An arginine stands on a loop just past the target's helix, with the light chain of an antibody Fv gathered around it. The target is a dodecin domain-containing protein from Actinomycetes, and the Fv is our starting binder. Every structure here is predicted, and every effect on binding is judged from those models rather than measured.

The target sequence: MTDRTYRVTEIVGTSAESVDEAIRNGIRRASQTLRHLDWFEVTEVRGHIEAGEVAHFQVGMKVGFRLEDA

The starting design: VH: EVQLVQSGAEVKKPGSSVKVSCKASGGSLYYYYISWVRQAPGQGLEWMGGIDESLGELNYAQKFQGRVTITADESTSTAYMELSSLRSEDTAVYYCARTIDPEDDSSDSWGQGTLVTVSS VL: NFMLTQPHSVSESPGKTVTISCTRSSGNDDGTSVYWYQQRPGSAPTTVIYRDTERPSGVPDRFSGSIDSSSNSASLTISGLKTEDEADYYCQSFDLSLEVDVFGGGTKLTVL

Predicted structure:
Amino acid sequence: MTDRTYRVTEIVGTSAESVDEAIRNGIRRASQTLRHLDWFEVTEVRGHIEAGEVAHFQVGMKVGFRLEDA
Amino acid sequence: EVQLVQSGAEVKKPGSSVKVSCKASGGSLYYYYISWVRQAPGQGLEWMGGIDESLGELNYAQKFQGRVTITADESTSTAYMELSSLRSEDTAVYYCARTIDPEDDSSDSWGQGTLVTVSS
Amino acid sequence: NFMLTQPHSVSESPGKTVTISCTRSSGNDDGTSVYWYQQRPGSAPTTVIYRDTERPSGVPDRFSGSIDSSSNSASLTISGLKTEDEADYYCQSFDLSLEVDVFGGGTKLTVL
């Protein structure tokens, strides 16, 4: 097993459809700017309510991306 | 297949404002990061800011903070960039660009550019 | 914040290989992706490399991107140069702390 160093940053993913899709949306955006996204940790799930319905989900996450060896 | 179509060229006086539009044809802007980038004559590309409506993300380059306003209208699939207090050094071609989609990377999405000329 | 430094110009003969460098001025964040754009005279830019090494469909495989974390740099390599490759090339990356995109100054490629 190779020793690895990760940097961690926080993101929020959103979706009108589901928590799963909110996670995927957030990871898709993060992958545009960060190489080597290896893991995520959901830190919170929130939602916006309109007229008694869930309008969208808001999922806070930490994401870990692997640093390259120097 | 998405194409970004920008509004036409404009001639403006110093001190006025310009609002450039960027419409997605054949698709939506909602799930994409849309950047605004300008290029003065004979110069390089200069990032101004960007928006991702689906994530509530809105960023501005520090140089333009307070003069630029970036918005989007989901119902018309159109993004806007408004630059106020125009000066002659704001004469440039203004581009919008959508972040390339890894699942459909045959579509490169830069708008055609909008020439804004600021002169008295 | 950091800058991306590119050579101002490079030139090479048809059929040869050229490499364009893109060096990050501060070395503390090697985790952000690099994108490369080609701009022919009078035209809008087009993407030739995204996320360090990926070619969009339609971009010839003679275009390649690479990352060298030890020198805090990215490179665009164009092999088998053609006269149509004569253009300006820009690298772009991200400053995560300021949440901004950063463009290199551009490199004019001349094919002699």

Numbering runs sequentially along each chain. Binder residues carry VH or VL, and all others belong to the target. Our arginine is Arg35, which forms a salt bridge with VL Asp52. VL also covers Thr33 and Leu34, while VH meets Asn25 and Arg29 on the helix and Thr14 on a strand. Each step mutates the parent, the best design so far.

## Step 1: VL N28S

VL Asn28, in CDR-L1, only grazes Arg7. With serine there, the design scores level with the parent, which stays. Serine finds no lasting contact, suggesting that this position contributes little.

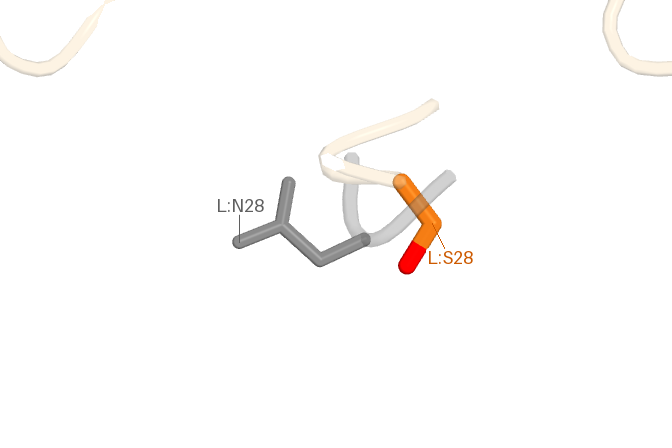
VL N28S, with the old side chain gray and the new one orange; target residues, blue in close-ups, are too distant to appear here. Throughout, dashed lines are the polar contacts of just the one model drawn; the text goes by what most predictions agree on, which may be fewer bonds.

## Step 2: VL N28P

Now proline replaces the same asparagine near Arg7. Predicted binding is essentially unchanged, and we keep the parent. Proline makes no steady contact, and a new salt bridge from VL Asp29 to Arg35 brings no evident benefit.

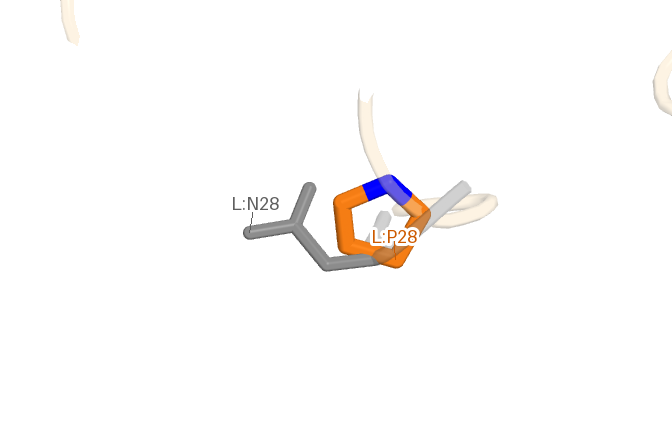
VL N28P, with no target residue near enough to draw.

## Step 3: VL D29Q and VL L96T

VL Asp29 brushes Arg7, and VL Leu96, in CDR-L3, rests against Leu34. The double mutant scores below the parent. It cannot be placed reliably on the target, so losing a charge or a hydrophobic contact is only a possible explanation.

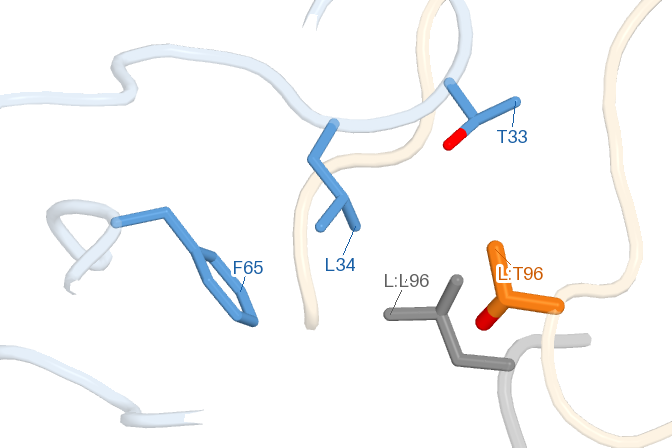
VL L96T beside target Thr33, Leu34 and Phe65.

## Step 4: VH E57R and VL R51E

Both mutations reverse a charge. VH Glu57, in CDR-H2, pairs with Arg29, while VL Arg51, in CDR-L2, skims Ser31 and Gln32. This variant is expected to be a weaker binder, and its placement is uncertain. Repulsion between VH Arg57 and Arg29 is plausible, but neither mutation is tested alone.

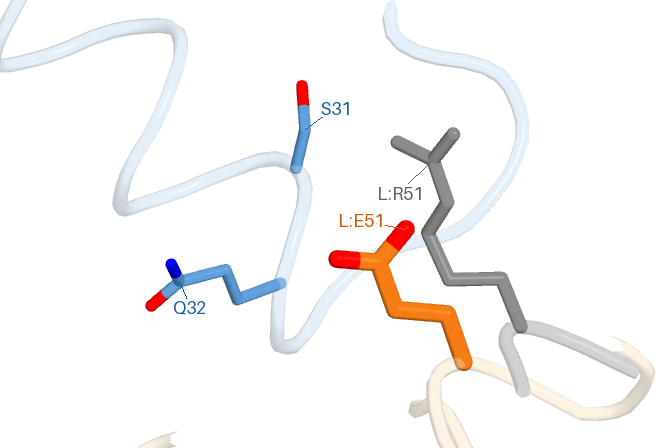
VL R51E beside target Ser31 and Gln32.

## Step 5: VL S33Y

VL Ser33, in CDR-L1, lies against Thr33, their backbones hydrogen-bonded. Tyrosine scores above the parent and is carried forward. It preserves the backbone bond and spreads across Gln32, Thr33, Leu34 and Arg35. The broad ring probably covers surface at the helix end that serine cannot reach.

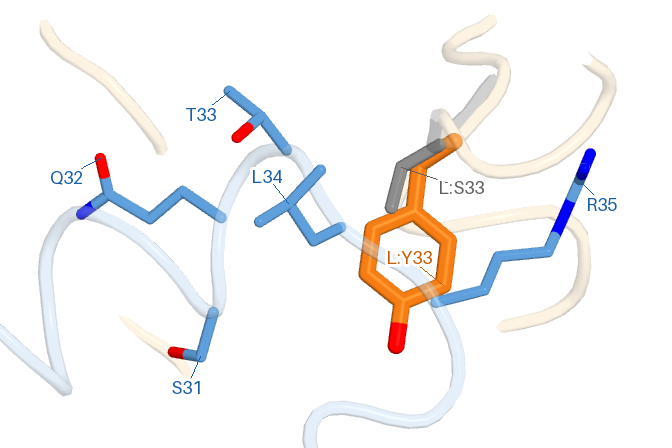
VL S33Y with target residues Ser31 through Arg35.

## Step 6: VL F94P

VL Phe94, in CDR-L3, presses against Thr33. With proline, we expect a weaker binder. Proline still meets Thr33, VL Thr32 joins it, and VH Asp52 gains a salt bridge to Arg29. Those additions apparently cannot offset losing the aromatic ring or constraining the loop.

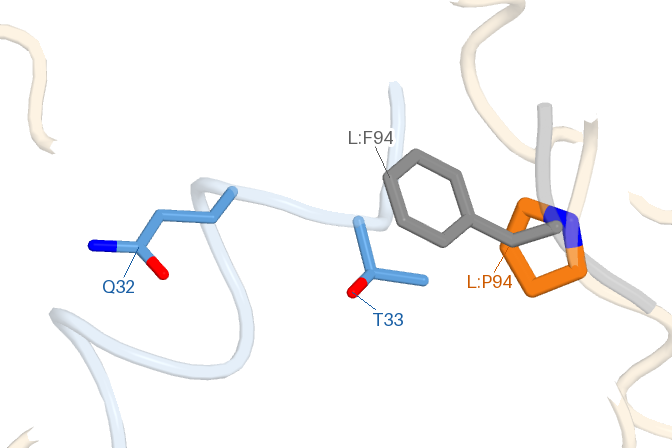
VL F94P beside target Gln32 and Thr33.

## Step 7: VL F94L

Leucine is next to replace the phenylalanine against Thr33, and it scores below the parent. The contact persists, and salt bridges form from VH Asp52 to Arg29 and VL Asp29 to Arg35. Since leucine lacks proline's backbone constraint, the missing flat ring is the likelier common cause.

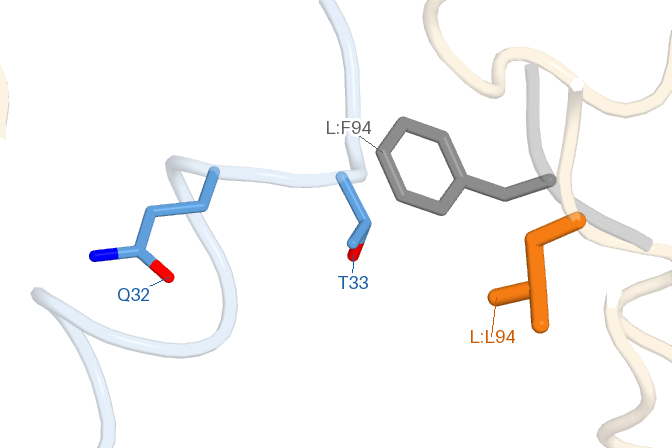
VL F94L beside target Gln32 and Thr33.

## Step 8: VH Y31Q and VL D30N

VH Tyr31, in CDR-H1, leans on Asn25, and the backbone of VL Asp30 hydrogen-bonds to Arg35. The pair scores about the same as the parent and is set aside. VH Gln31 hydrogen-bonds to Asn25 and Arg28, while VL Asn30 has no stable contact. Gain and loss may cancel.

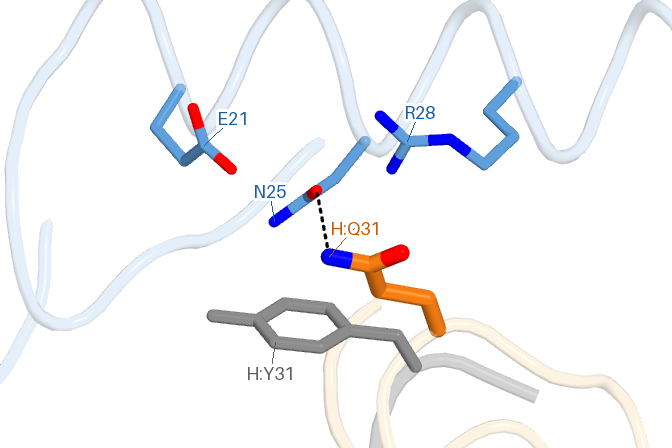
VH Y31Q among target Glu21, Asn25 and Arg28.

## Step 9: VH S54E

VH Ser54, in CDR-H2, hydrogen-bonds to Thr14 through its backbone. Glutamate is expected to bind about equally well, so the parent stays. It keeps that bond and adds packing and a hydrogen bond with Asn25. The cost of partly burying a charge may absorb the benefit.

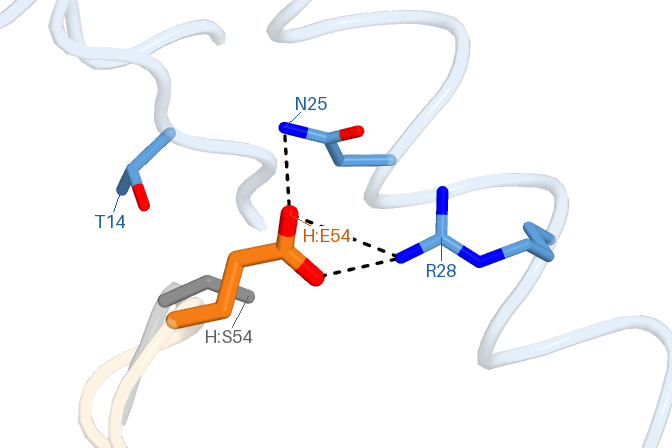
VH S54E near target Thr14, Asn25 and Arg28.

## Step 10: VH L55T

VH Leu55 sits between strand and helix, touching Gly13, Asn25 and Arg29. Threonine scores far above the parent and is kept. Its own packing is limited to Arg29, but VH Ser54 now bonds backbone to backbone with Thr14 and rests on Asn25. The smaller side chain probably lets CDR-H2 settle against the strand. VH Asp52 also pairs with Arg29, though that bridge appears in earlier variants that bring no improvement.

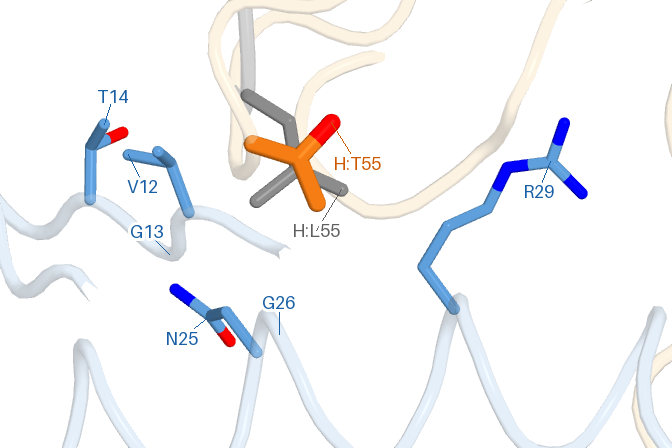
VH L55T among target Gly13, Thr14, Asn25 and Arg29.

## Step 11: VL Y33S

VL Tyr33, which spans Gln32 through Arg35, returns to serine. The result is expected to be a much weaker binder. Serine retains the backbone bond but touches only Thr33, supporting the idea that tyrosine's wider coverage is what matters.

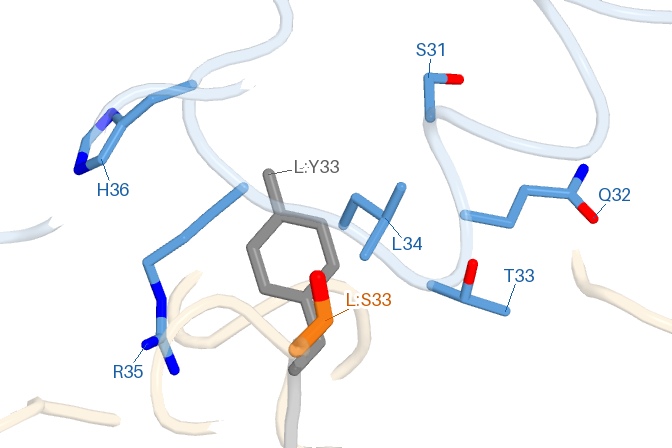
VL Y33S with target residues Ser31 through His36.

## Step 12: VH D52S and VL T53D

VH Asp52 has its salt bridge to Arg29, while VL Thr53, in CDR-L2, has no regular target partner. Together the mutations score above the parent, and both are carried forward. Neither new residue holds a target contact. Instead, CDR-H3 engages the helix: VH Asp101 hydrogen-bonds to Gln32 and VH Glu103 lies against Arg28, which loses a bond to the VH Tyr31 backbone. The benefit looks indirect, and we cannot assign it to either mutation.

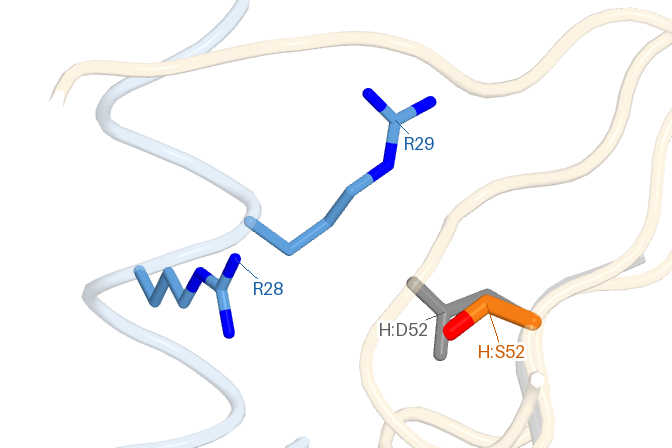
VH D52S beside target Arg28 and Arg29.

## Step 13: VH Y33T

VH Tyr33, in CDR-H1, lies against Arg29. Threonine takes the score below the parent's. It hydrogen-bonds to Arg29, and VH Thr99 bonds to Gln32, but VH Asp101 loses its Gln32 contacts and a salt bridge to Arg28. The ring may both cover the arginine and support CDR-H3.

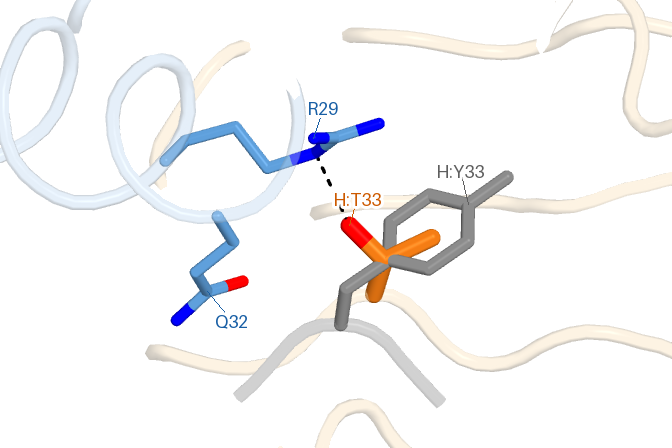
VH Y33T beside target Arg29 and Gln32.

## Step 14: VH Y33F

Phenylalanine removes just the hydroxyl from that tyrosine on Arg29. The score hardly moves, and the parent remains. Packing against Arg29 is preserved, so the ring seems to be the useful part.

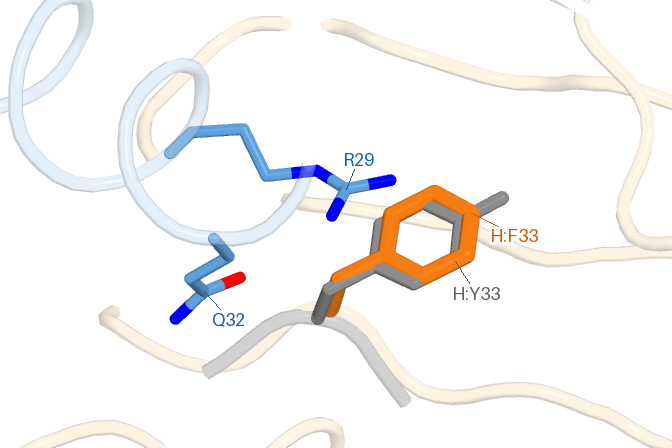
VH Y33F beside target Arg29 and Gln32.

## Step 15: VH T55L

VH Thr55, touching Arg29, goes back to leucine. This scores far below the parent. Leucine still reaches Arg29, but the VH Glu53 backbone releases Thr14, and VH Tyr30 shifts its bond from the Thr14 backbone to the side chain. VL Arg51 also loses its bond to the Ser31 backbone. Again, leucine's bulk seems to disturb how neighbouring residues sit.

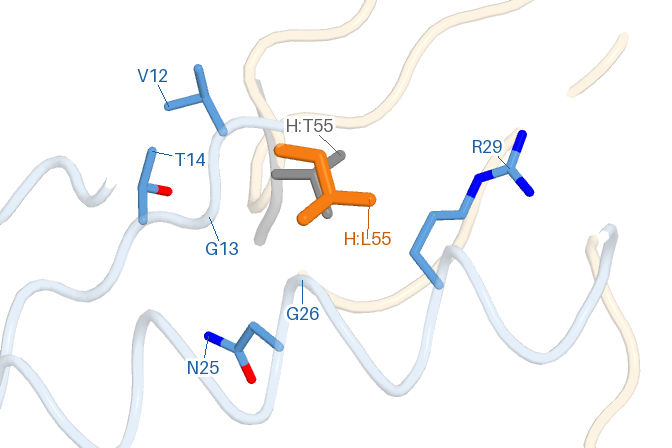
VH T55L among target Gly13, Thr14, Asn25 and Arg29.

## Step 16: VL D30E

In this parent, VL Asp30 makes only glancing contact with Arg7, Phe65 and Leu67. Glutamate scores on a par with it and is not adopted. The longer acid merely brushes Arg7 and Phe65, as we might expect at a tolerant rim.

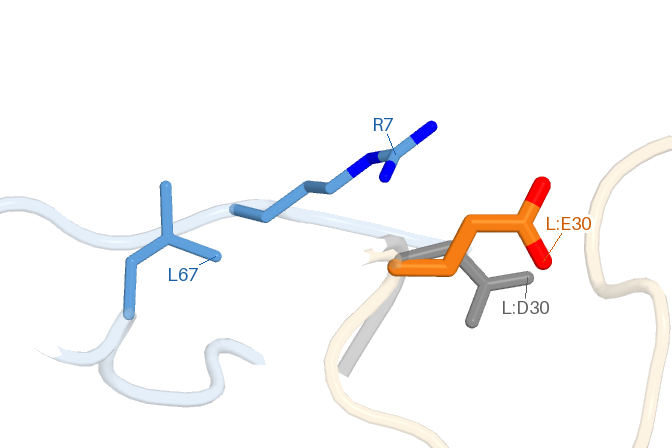
VL D30E near target Arg7 and Leu67.

## Step 17: VH Y30D and VL Y35H

Both tyrosines hydrogen-bond to the target backbone, VH Tyr30 at Thr14 and VL Tyr35 at Gln32. Replacing them gives what is expected to be a weaker binder. VH Asp30 has no steady contact, VL His35 scarcely reaches Gln32, and VL Arg51 lets go of Ser31. The shorter side chains probably cannot span the gaps, though their separate costs are unknown.

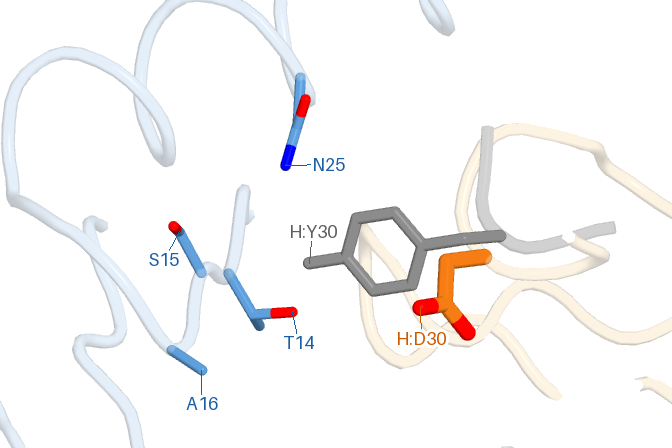
VH Y30D near target Thr14, Ser15, Ala16 and Asn25.

## What this target wants

The best design comes from step 12 and scores far above the start. It carries VL S33Y, VH L55T, VH D52S and VL T53D, and its interface is predicted with confidence.

Its sequence: VH: EVQLVQSGAEVKKPGSSVKVSCKASGGSLYYYYISWVRQAPGQGLEWMGGISESTGELNYAQKFQGRVTITADESTSTAYMELSSLRSEDTAVYYCARTIDPEDDSSDSWGQGTLVTVSS VL: NFMLTQPHSVSESPGKTVTISCTRSSGNDDGTYVYWYQQRPGSAPTTVIYRDDERPSGVPDRFSGSIDSSSNSASLTISGLKTEDEADYYCQSFDLSLEVDVFGGGTKLTVL

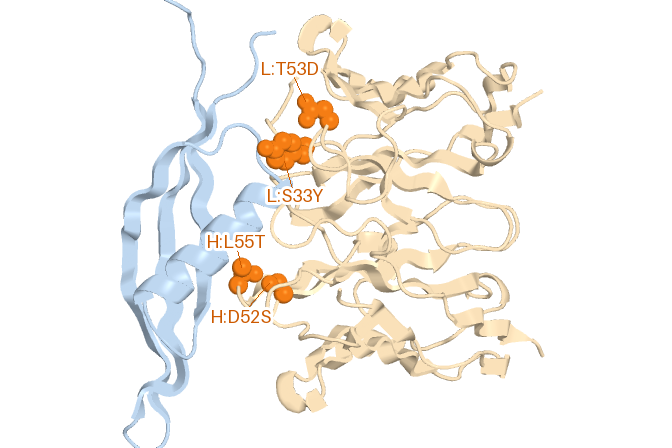
The final complex, with the target pale blue, the binder pale orange and side chains that differ from the start as orange spheres.

The predictions favor aromatic rings around the helix: tyrosine at VL 33 across Gln32 to Arg35, phenylalanine at VL 94 on Thr33, and either ring at VH 33 on Arg29. Between helix and strand, they strongly prefer compact threonine to leucine at VH 55, with the neighbouring backbone bonded to Thr14.

The favored model also meets the arginines with acids: VH Asp101 and VH Glu103 at Arg28, VH Glu57 at Arg29, and VL Asp29 and VL Asp52 at Arg35. VH Tyr30 and VL Tyr35 reach the target backbone, and VL Leu96 covers Leu34 and Phe65. Support for these is less direct, because none is mutated alone.

The predictions argue against giving up those rings or restoring bulk at VH 55, and more tentatively against reversing interface charges. The changes tried at VL 28 and VL 30 offer little. An extra hydrogen bond or salt bridge does not by itself mean stronger predicted binding, so judge each side chain also by how the loops around it meet the target.